Scientist: The target is a carrier domain-containing protein from Actinomycetes, possibly just one domain of it: MINTIVDQLRQQGCGIGPDEYEADLIGAGLNSVTMVRLLSVLEEEFDVEFAVARLFREPVTVARLAAEIVSQHGRAVTLP

The starting nanobody, numbered sequentially like the target, is: EVQLVESGGGLVQAGGSLRLSCVASGISVGLVAMAWYRQPPGNERDWVATIVFSTIDYADSVKGRFTVSRDNAKNTLYLQMNSLEPEDTATYYCWDYDNKIWGQGTLVTVSS

Predicted starting complex, target first:
């Protein structure tokens, strides 16, 4: 999952390393347009819906995106 | 091989506290997406909390009462449960999302 988020960031022109997974993605090179595109791709890939207004109350990071995907899967489906 | 072993469950009175441990081997708990789940008797497993690096997220039913923490030197994930209620009675599991591995679970019983 984290590798998939990083790959999508690279496709949006933002390369980040493992020591940057908690860094603000806007500060790392995304703008609002590329952020929205990234969120749309991740929503489709992982079958989740990001609450954009809530998400942007704090810096958006790889760790926060990963945690939100995991948490939404936990709320939405019973795991075996 | 990845293994997760939960411990620290038991019988506790309502309003009490317990701390659960999940000892991992074959992975580093600080480098993977981990979660706590619980399965109430006769029900499905419910998500409790997620931890990825320093990012922690909680189910609404436990927010403010439960705290997740990690000790990377001991490769252990913790769940501190405070203000326990009878509805918190369940078998608690830790979960490795990347490897799809569950622990064996630890039973928590909260009596009124």

Colleague: All the structures and binding outcomes here are computed predictions, with nothing measured.

Scientist: The first trial is A33->G, in the binder's CDR1. What happens?

Colleague: A33 just brushes target M1 and V70. With glycine, the design is predicted to bind worse. No reliable pose emerges, but losing the methyl group may leave a gap or loosen the backbone.

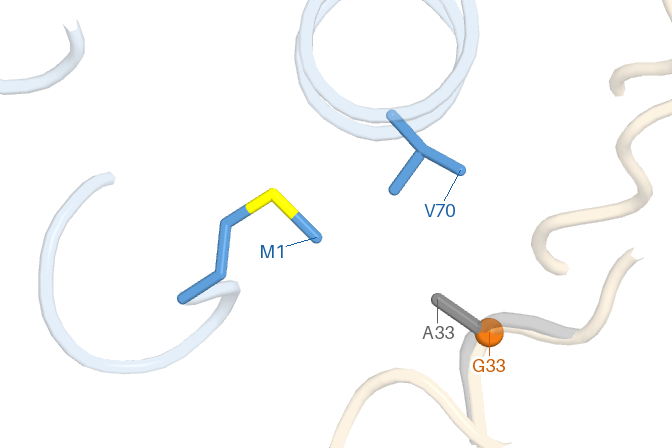
A33->G overlaid on the earlier pose, with the old side chain gray, the new residue orange, and target M1 and V70 blue. Here and below, any dashes link polar atoms that lie close in one sampled model; only those that persist from model to model count as bonds in the text.

Scientist: What about A33->L, a larger side chain beside those same target residues?

Colleague: Predicted affinity falls again, and the binder's placement is uncertain. Since both shrinking and enlarging it lose ground, alanine may be about the size this spot accommodates.

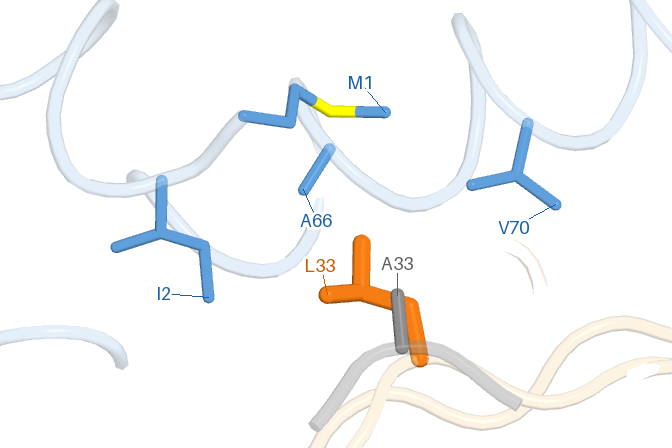
A33->L with target M1, I2, A66 and V70.

Scientist: And D57->W, in CDR2?

Colleague: Binder D57 makes a hydrogen bond to target S71 and a salt bridge with R75, though it lies near the like-charged E68. The replacement is predicted to be harmful. There is no dependable pose to inspect, but tryptophan cannot keep the salt bridge, which may outweigh any relief from repulsion.

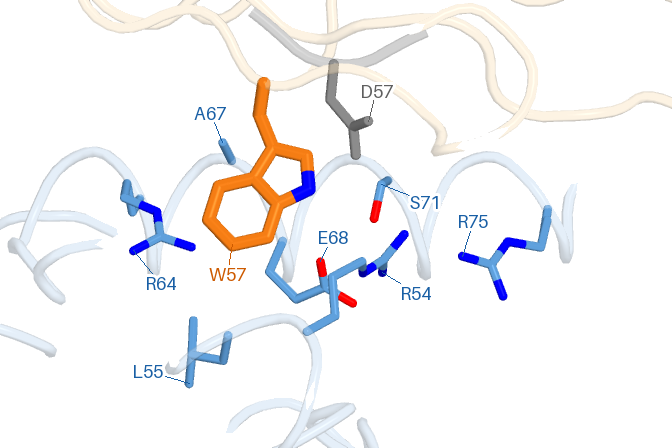
D57->W with target residues including E68, S71 and R75.

Scientist: How does A35->F/Y97->L fare?

Colleague: A35 in CDR1 grazes target V70, while Y97 in CDR3 rests against V70 and H73. The pair is predicted to bind more weakly, with no clear placement. Phenylalanine could crowd the interface, or leucine could lose the ring's packing, and I can't separate the two.

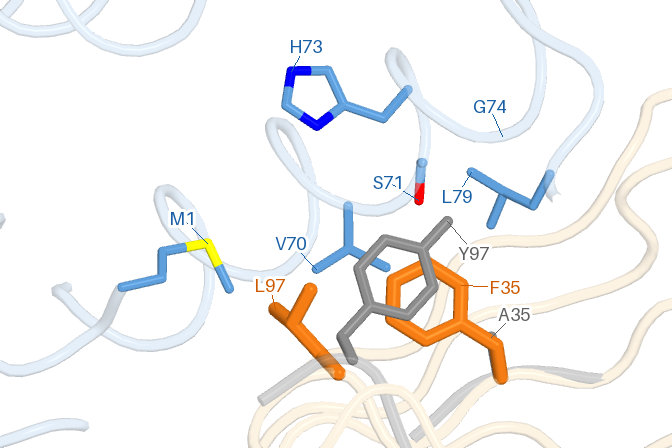
A35->F/Y97->L overlaid on the earlier pose, near target V70 and H73.

Scientist: What do two tryptophans in CDR2 do, T50->W/F53->W?

Colleague: Binder T50 lies against target A67 and V70 and hydrogen-bonds to S71. Binder F53 touches target I2, Y21, E22 and A63. Predicted affinity falls, and the new contacts can't be assigned. Either large ring may fit poorly, and the threonine hydroxyl is gone too.

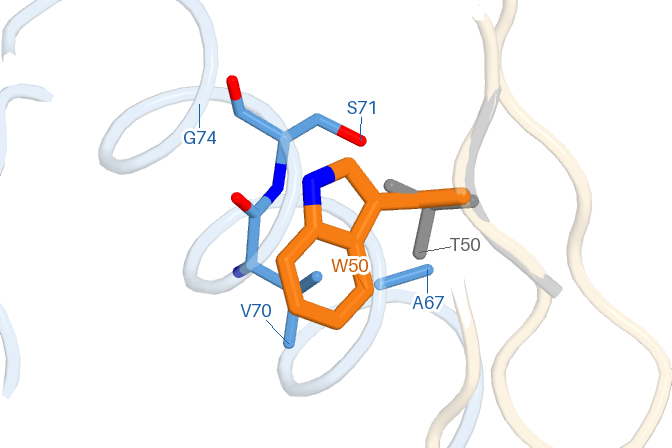
T50->W overlaid on the earlier pose, with target A67, V70, S71 and G74.

Scientist: Suppose only that phenylalanine changes, with F53->I?

Colleague: That is predicted to be harmless but no gain, so the starting design remains the running best. Isoleucine keeps target Y21, E22 and A63 while losing I2. This patch apparently accepts a nonpolar side chain without an aromatic ring.

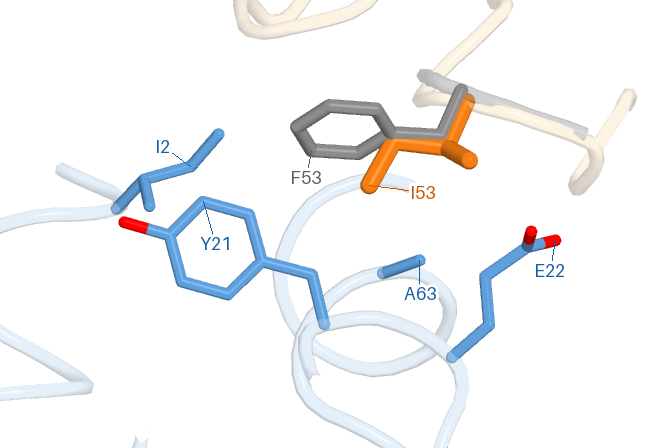
F53->I with target I2, Y21, E22 and A63.

Scientist: What comes of D57->G in the binder?

Colleague: It removes the carboxylate that engages target S71 and R75 near E68. The variant is predicted to bind worse and has no trustworthy pose. Glycine and tryptophan both lose here, which suggests that aspartate's polar contacts matter beyond any question of size.

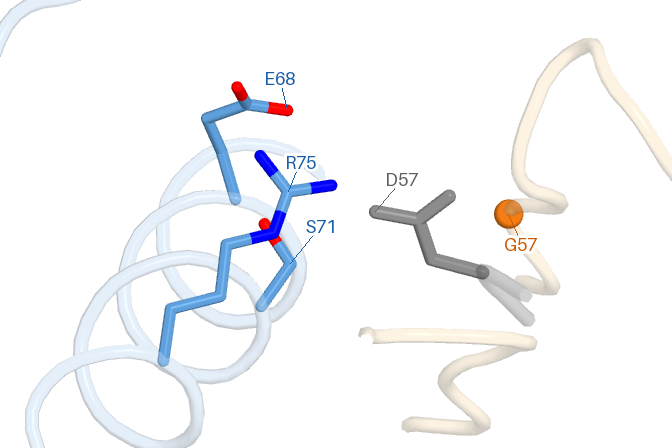
D57->G with target E68, S71 and R75.

Scientist: Next is V52->D, also in CDR2.

Colleague: The valine sits against A66 and A67 on a target helix. Aspartate there is predicted to be harmful. Its position is unresolved, but pressing a charge against two alanines would probably strip away water without offering a partner in return.

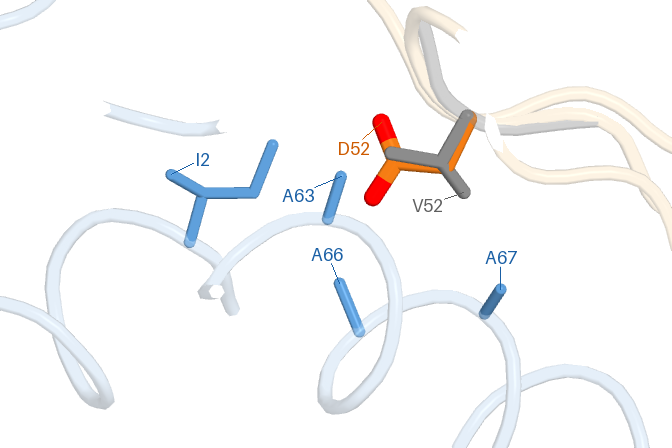
V52->D overlaid on the earlier pose, with target I2, A63, A66 and A67.

Scientist: And V52->M, which stays nonpolar against those alanines?

Colleague: It is also predicted to bind more weakly, again without a reliable pose. Hydrophobicity alone seems insufficient. Taken together, the two replacements suggest a preference for a compact nonpolar side chain like valine.

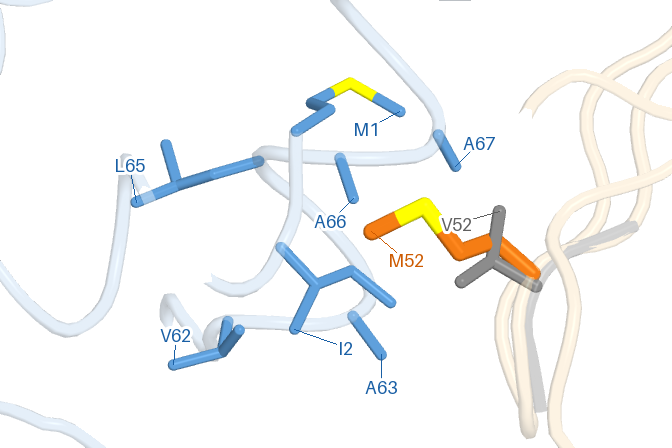
V52->M overlaid on the earlier pose, near target I2, A63, A66 and A67.

Scientist: What about L31->N/I56->T?

Colleague: Neither L31 in CDR1 nor I56 in CDR2 has a consistent contact with the target. This design is predicted to bind better and becomes the running best. N31 only brushes target I2, and T56 still makes no steady contact, so the contacts don't explain the gain. Both replacements are more polar and might affect how the loops sit.

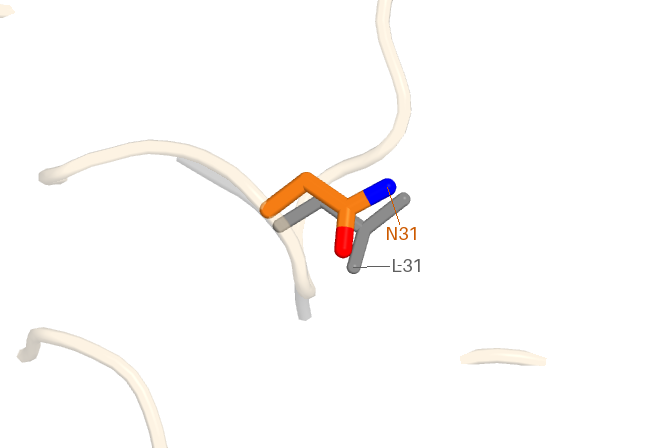
L31->N, with no target residue close enough to draw.

Scientist: On that background, what does V32->D do?

Colleague: V32, in CDR1, has no lasting contact with the target. Predicted affinity rises, and the replacement is carried forward. D32 has no steady contact either, but binder framework residue Y37 gains hydrogen bonds to the backbone of target V70, S71 and G74. Meanwhile, binder W47 loses target G74, binder F53 loses target I2, and binder T50 loses its hydrogen bond to target S71. The effect may be indirect, through a shift in how the binder sits.

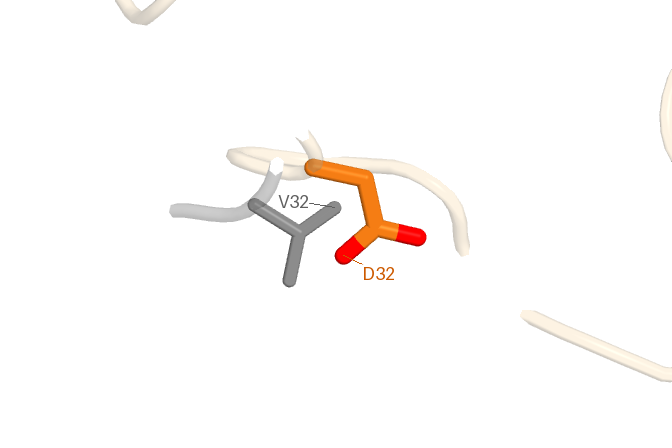
V32->D, with no target residue within drawing range.

Scientist: Then G30->R/F53->L?

Colleague: G30 in CDR1 has no steady target contact, and binder F53 now rests on target Y21 and E22. The pair is predicted to bind more tightly, so both join the running best. R30 finds no consistent partner, while L53 touches target I2 as well as Y21 and E22. Binder W47 and T50 recover their lost contacts, and binder Y37 trades its backbone hydrogen bonds for packing against target L79. Leucine may fit the patch better, but neither replacement is tested alone.

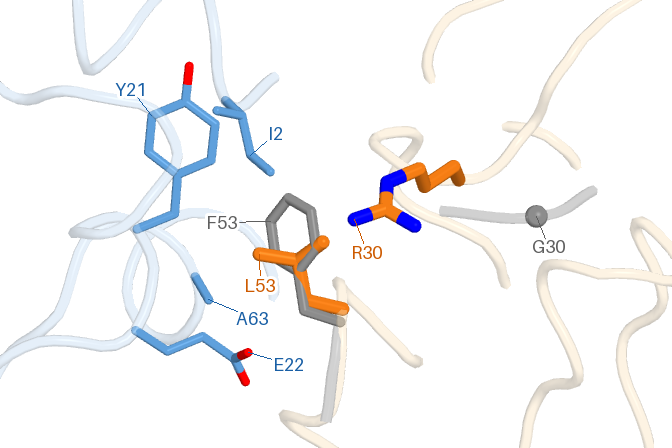
G30->R/F53->L with target I2, Y21, E22 and A63.

Scientist: What if N31->L restores the binder's original leucine?

Colleague: N31 has only a glancing contact with target I2. Predicted affinity is about unchanged, and the running best keeps asparagine. Leucine settles against target Y21 to no evident advantage. That hints that I56->T mattered in the earlier pair, though the background has changed since.

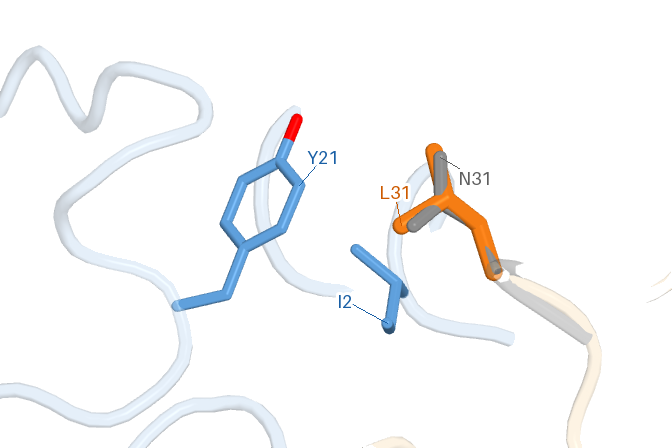
N31->L with target I2 and Y21.

Scientist: How about T55->S, in CDR2?

Colleague: The threonine lies against target A63 and R64. Serine is predicted to bind about as well, so T55 stays. S55 keeps target A63 but loses R64, while binder L53 picks up A63 too. The methyl group seems dispensable, perhaps because neighbouring packing compensates.

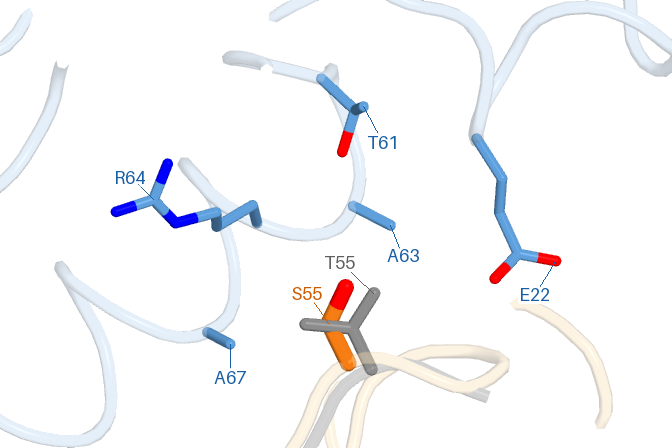
T55->S with target residues including A63, R64 and A67.

Scientist: What happens with V52->N/Y97->I?

Colleague: Binder V52 now nestles among target I2, A63, A66 and A67. Binder Y97 touches target M1, V70 and H73, and hydrogen-bonds to that histidine. The variant is predicted to bind far worse, and it can't be placed with confidence. Asparagine brings a polar group to a nonpolar patch, and isoleucine lacks tyrosine's ring and hydroxyl. Either or both could be responsible.

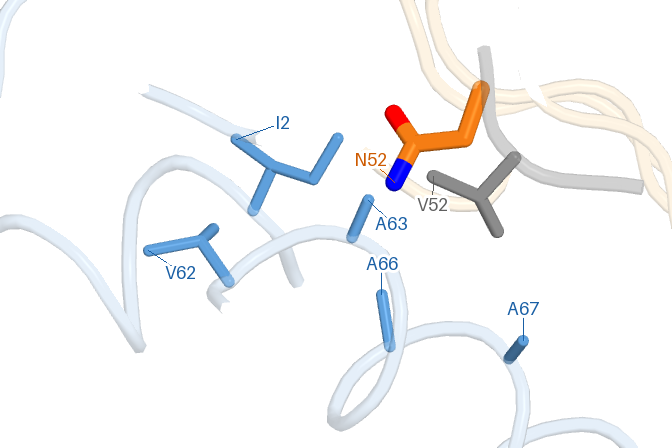
V52->N with target I2, V62, A63, A66 and A67.

Scientist: And A33->E/T50->V?

Colleague: Binder A33 lightly touches target M1 and V70, while binder T50 meets target A67 and V70 and hydrogen-bonds to S71. Predicted affinity falls sharply. E33 lies against target V70, and V50 keeps threonine's packing but not its hydrogen bond. Binder Y37 loses target L79, and binder W47 loses target G74 and R75, although new hydrogen bonds appear elsewhere. A charge against a nonpolar surface and the missing hydroxyl are both plausible causes.

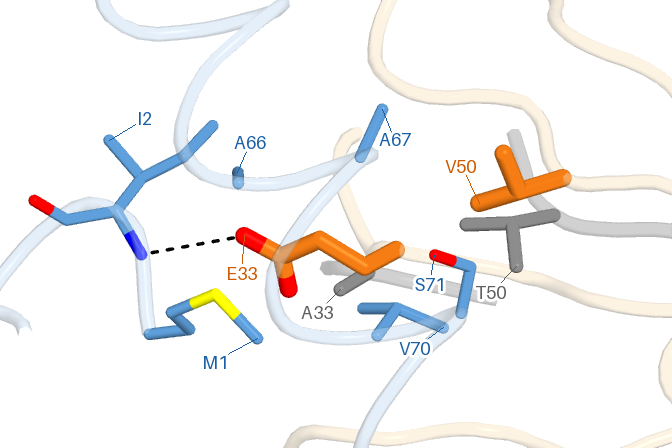
A33->E/T50->V with target residues including M1, A67, V70 and S71.

Scientist: Which design is best overall?

Colleague: The one carrying G30->R/L31->N/V32->D/F53->L/I56->T. It is predicted to bind far better than the start, with moderate confidence in its modelled interface: EVQLVESGGGLVQAGGSLRLSCVASGISVRNDAMAWYRQPPGNERDWVATIVLSTTDYADSVKGRFTVSRDNAKNTLYLQMNSLEPEDTATYYCWDYDNKIWGQGTLVTVSS

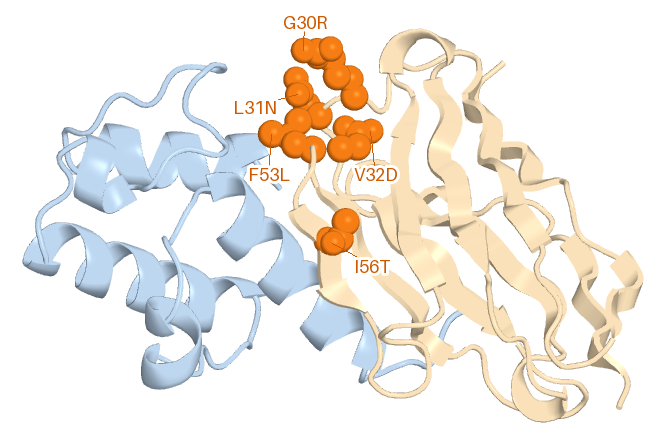
The whole final complex, with the target pale blue, the binder pale orange, and side chains that differ from the start as orange spheres.

Scientist: So what does this target want from a binder?

Colleague: The predictions favor compact CDR2 side chains against its helical surface. Binder V52 covers target I2, A63, A66 and A67, and binder T50 combines packing with a hydrogen bond to target S71. Binder position 53 suits a nonpolar residue beside target Y21 and E22, with no need for a ring, and position 55 accepts threonine or serine.

Polar contacts surround that patch. The predictions favor keeping binder D57 for target S71 and R75. In the final model, binder S54 hydrogen-bonds to target E22, binder Y97 to target H73, and binder D98 to the backbone of target M1. The framework adds aromatic packing, with W47 on target S71, G74 and R75, and Y37 and W102 on target L79. Of these, S54, D98 and the framework residues are never varied, and Y97 changes only in pairs.

The predictions argue against resizing binder A33, putting a charge or a longer chain at 52, or removing the carboxylate at 57. Less certainly, they discourage replacing T50 or Y97. They favor preserving that core while varying nearby loop positions such as 30, 32 and 56, since every predicted gain includes a more polar residue at a position with no steady target contact.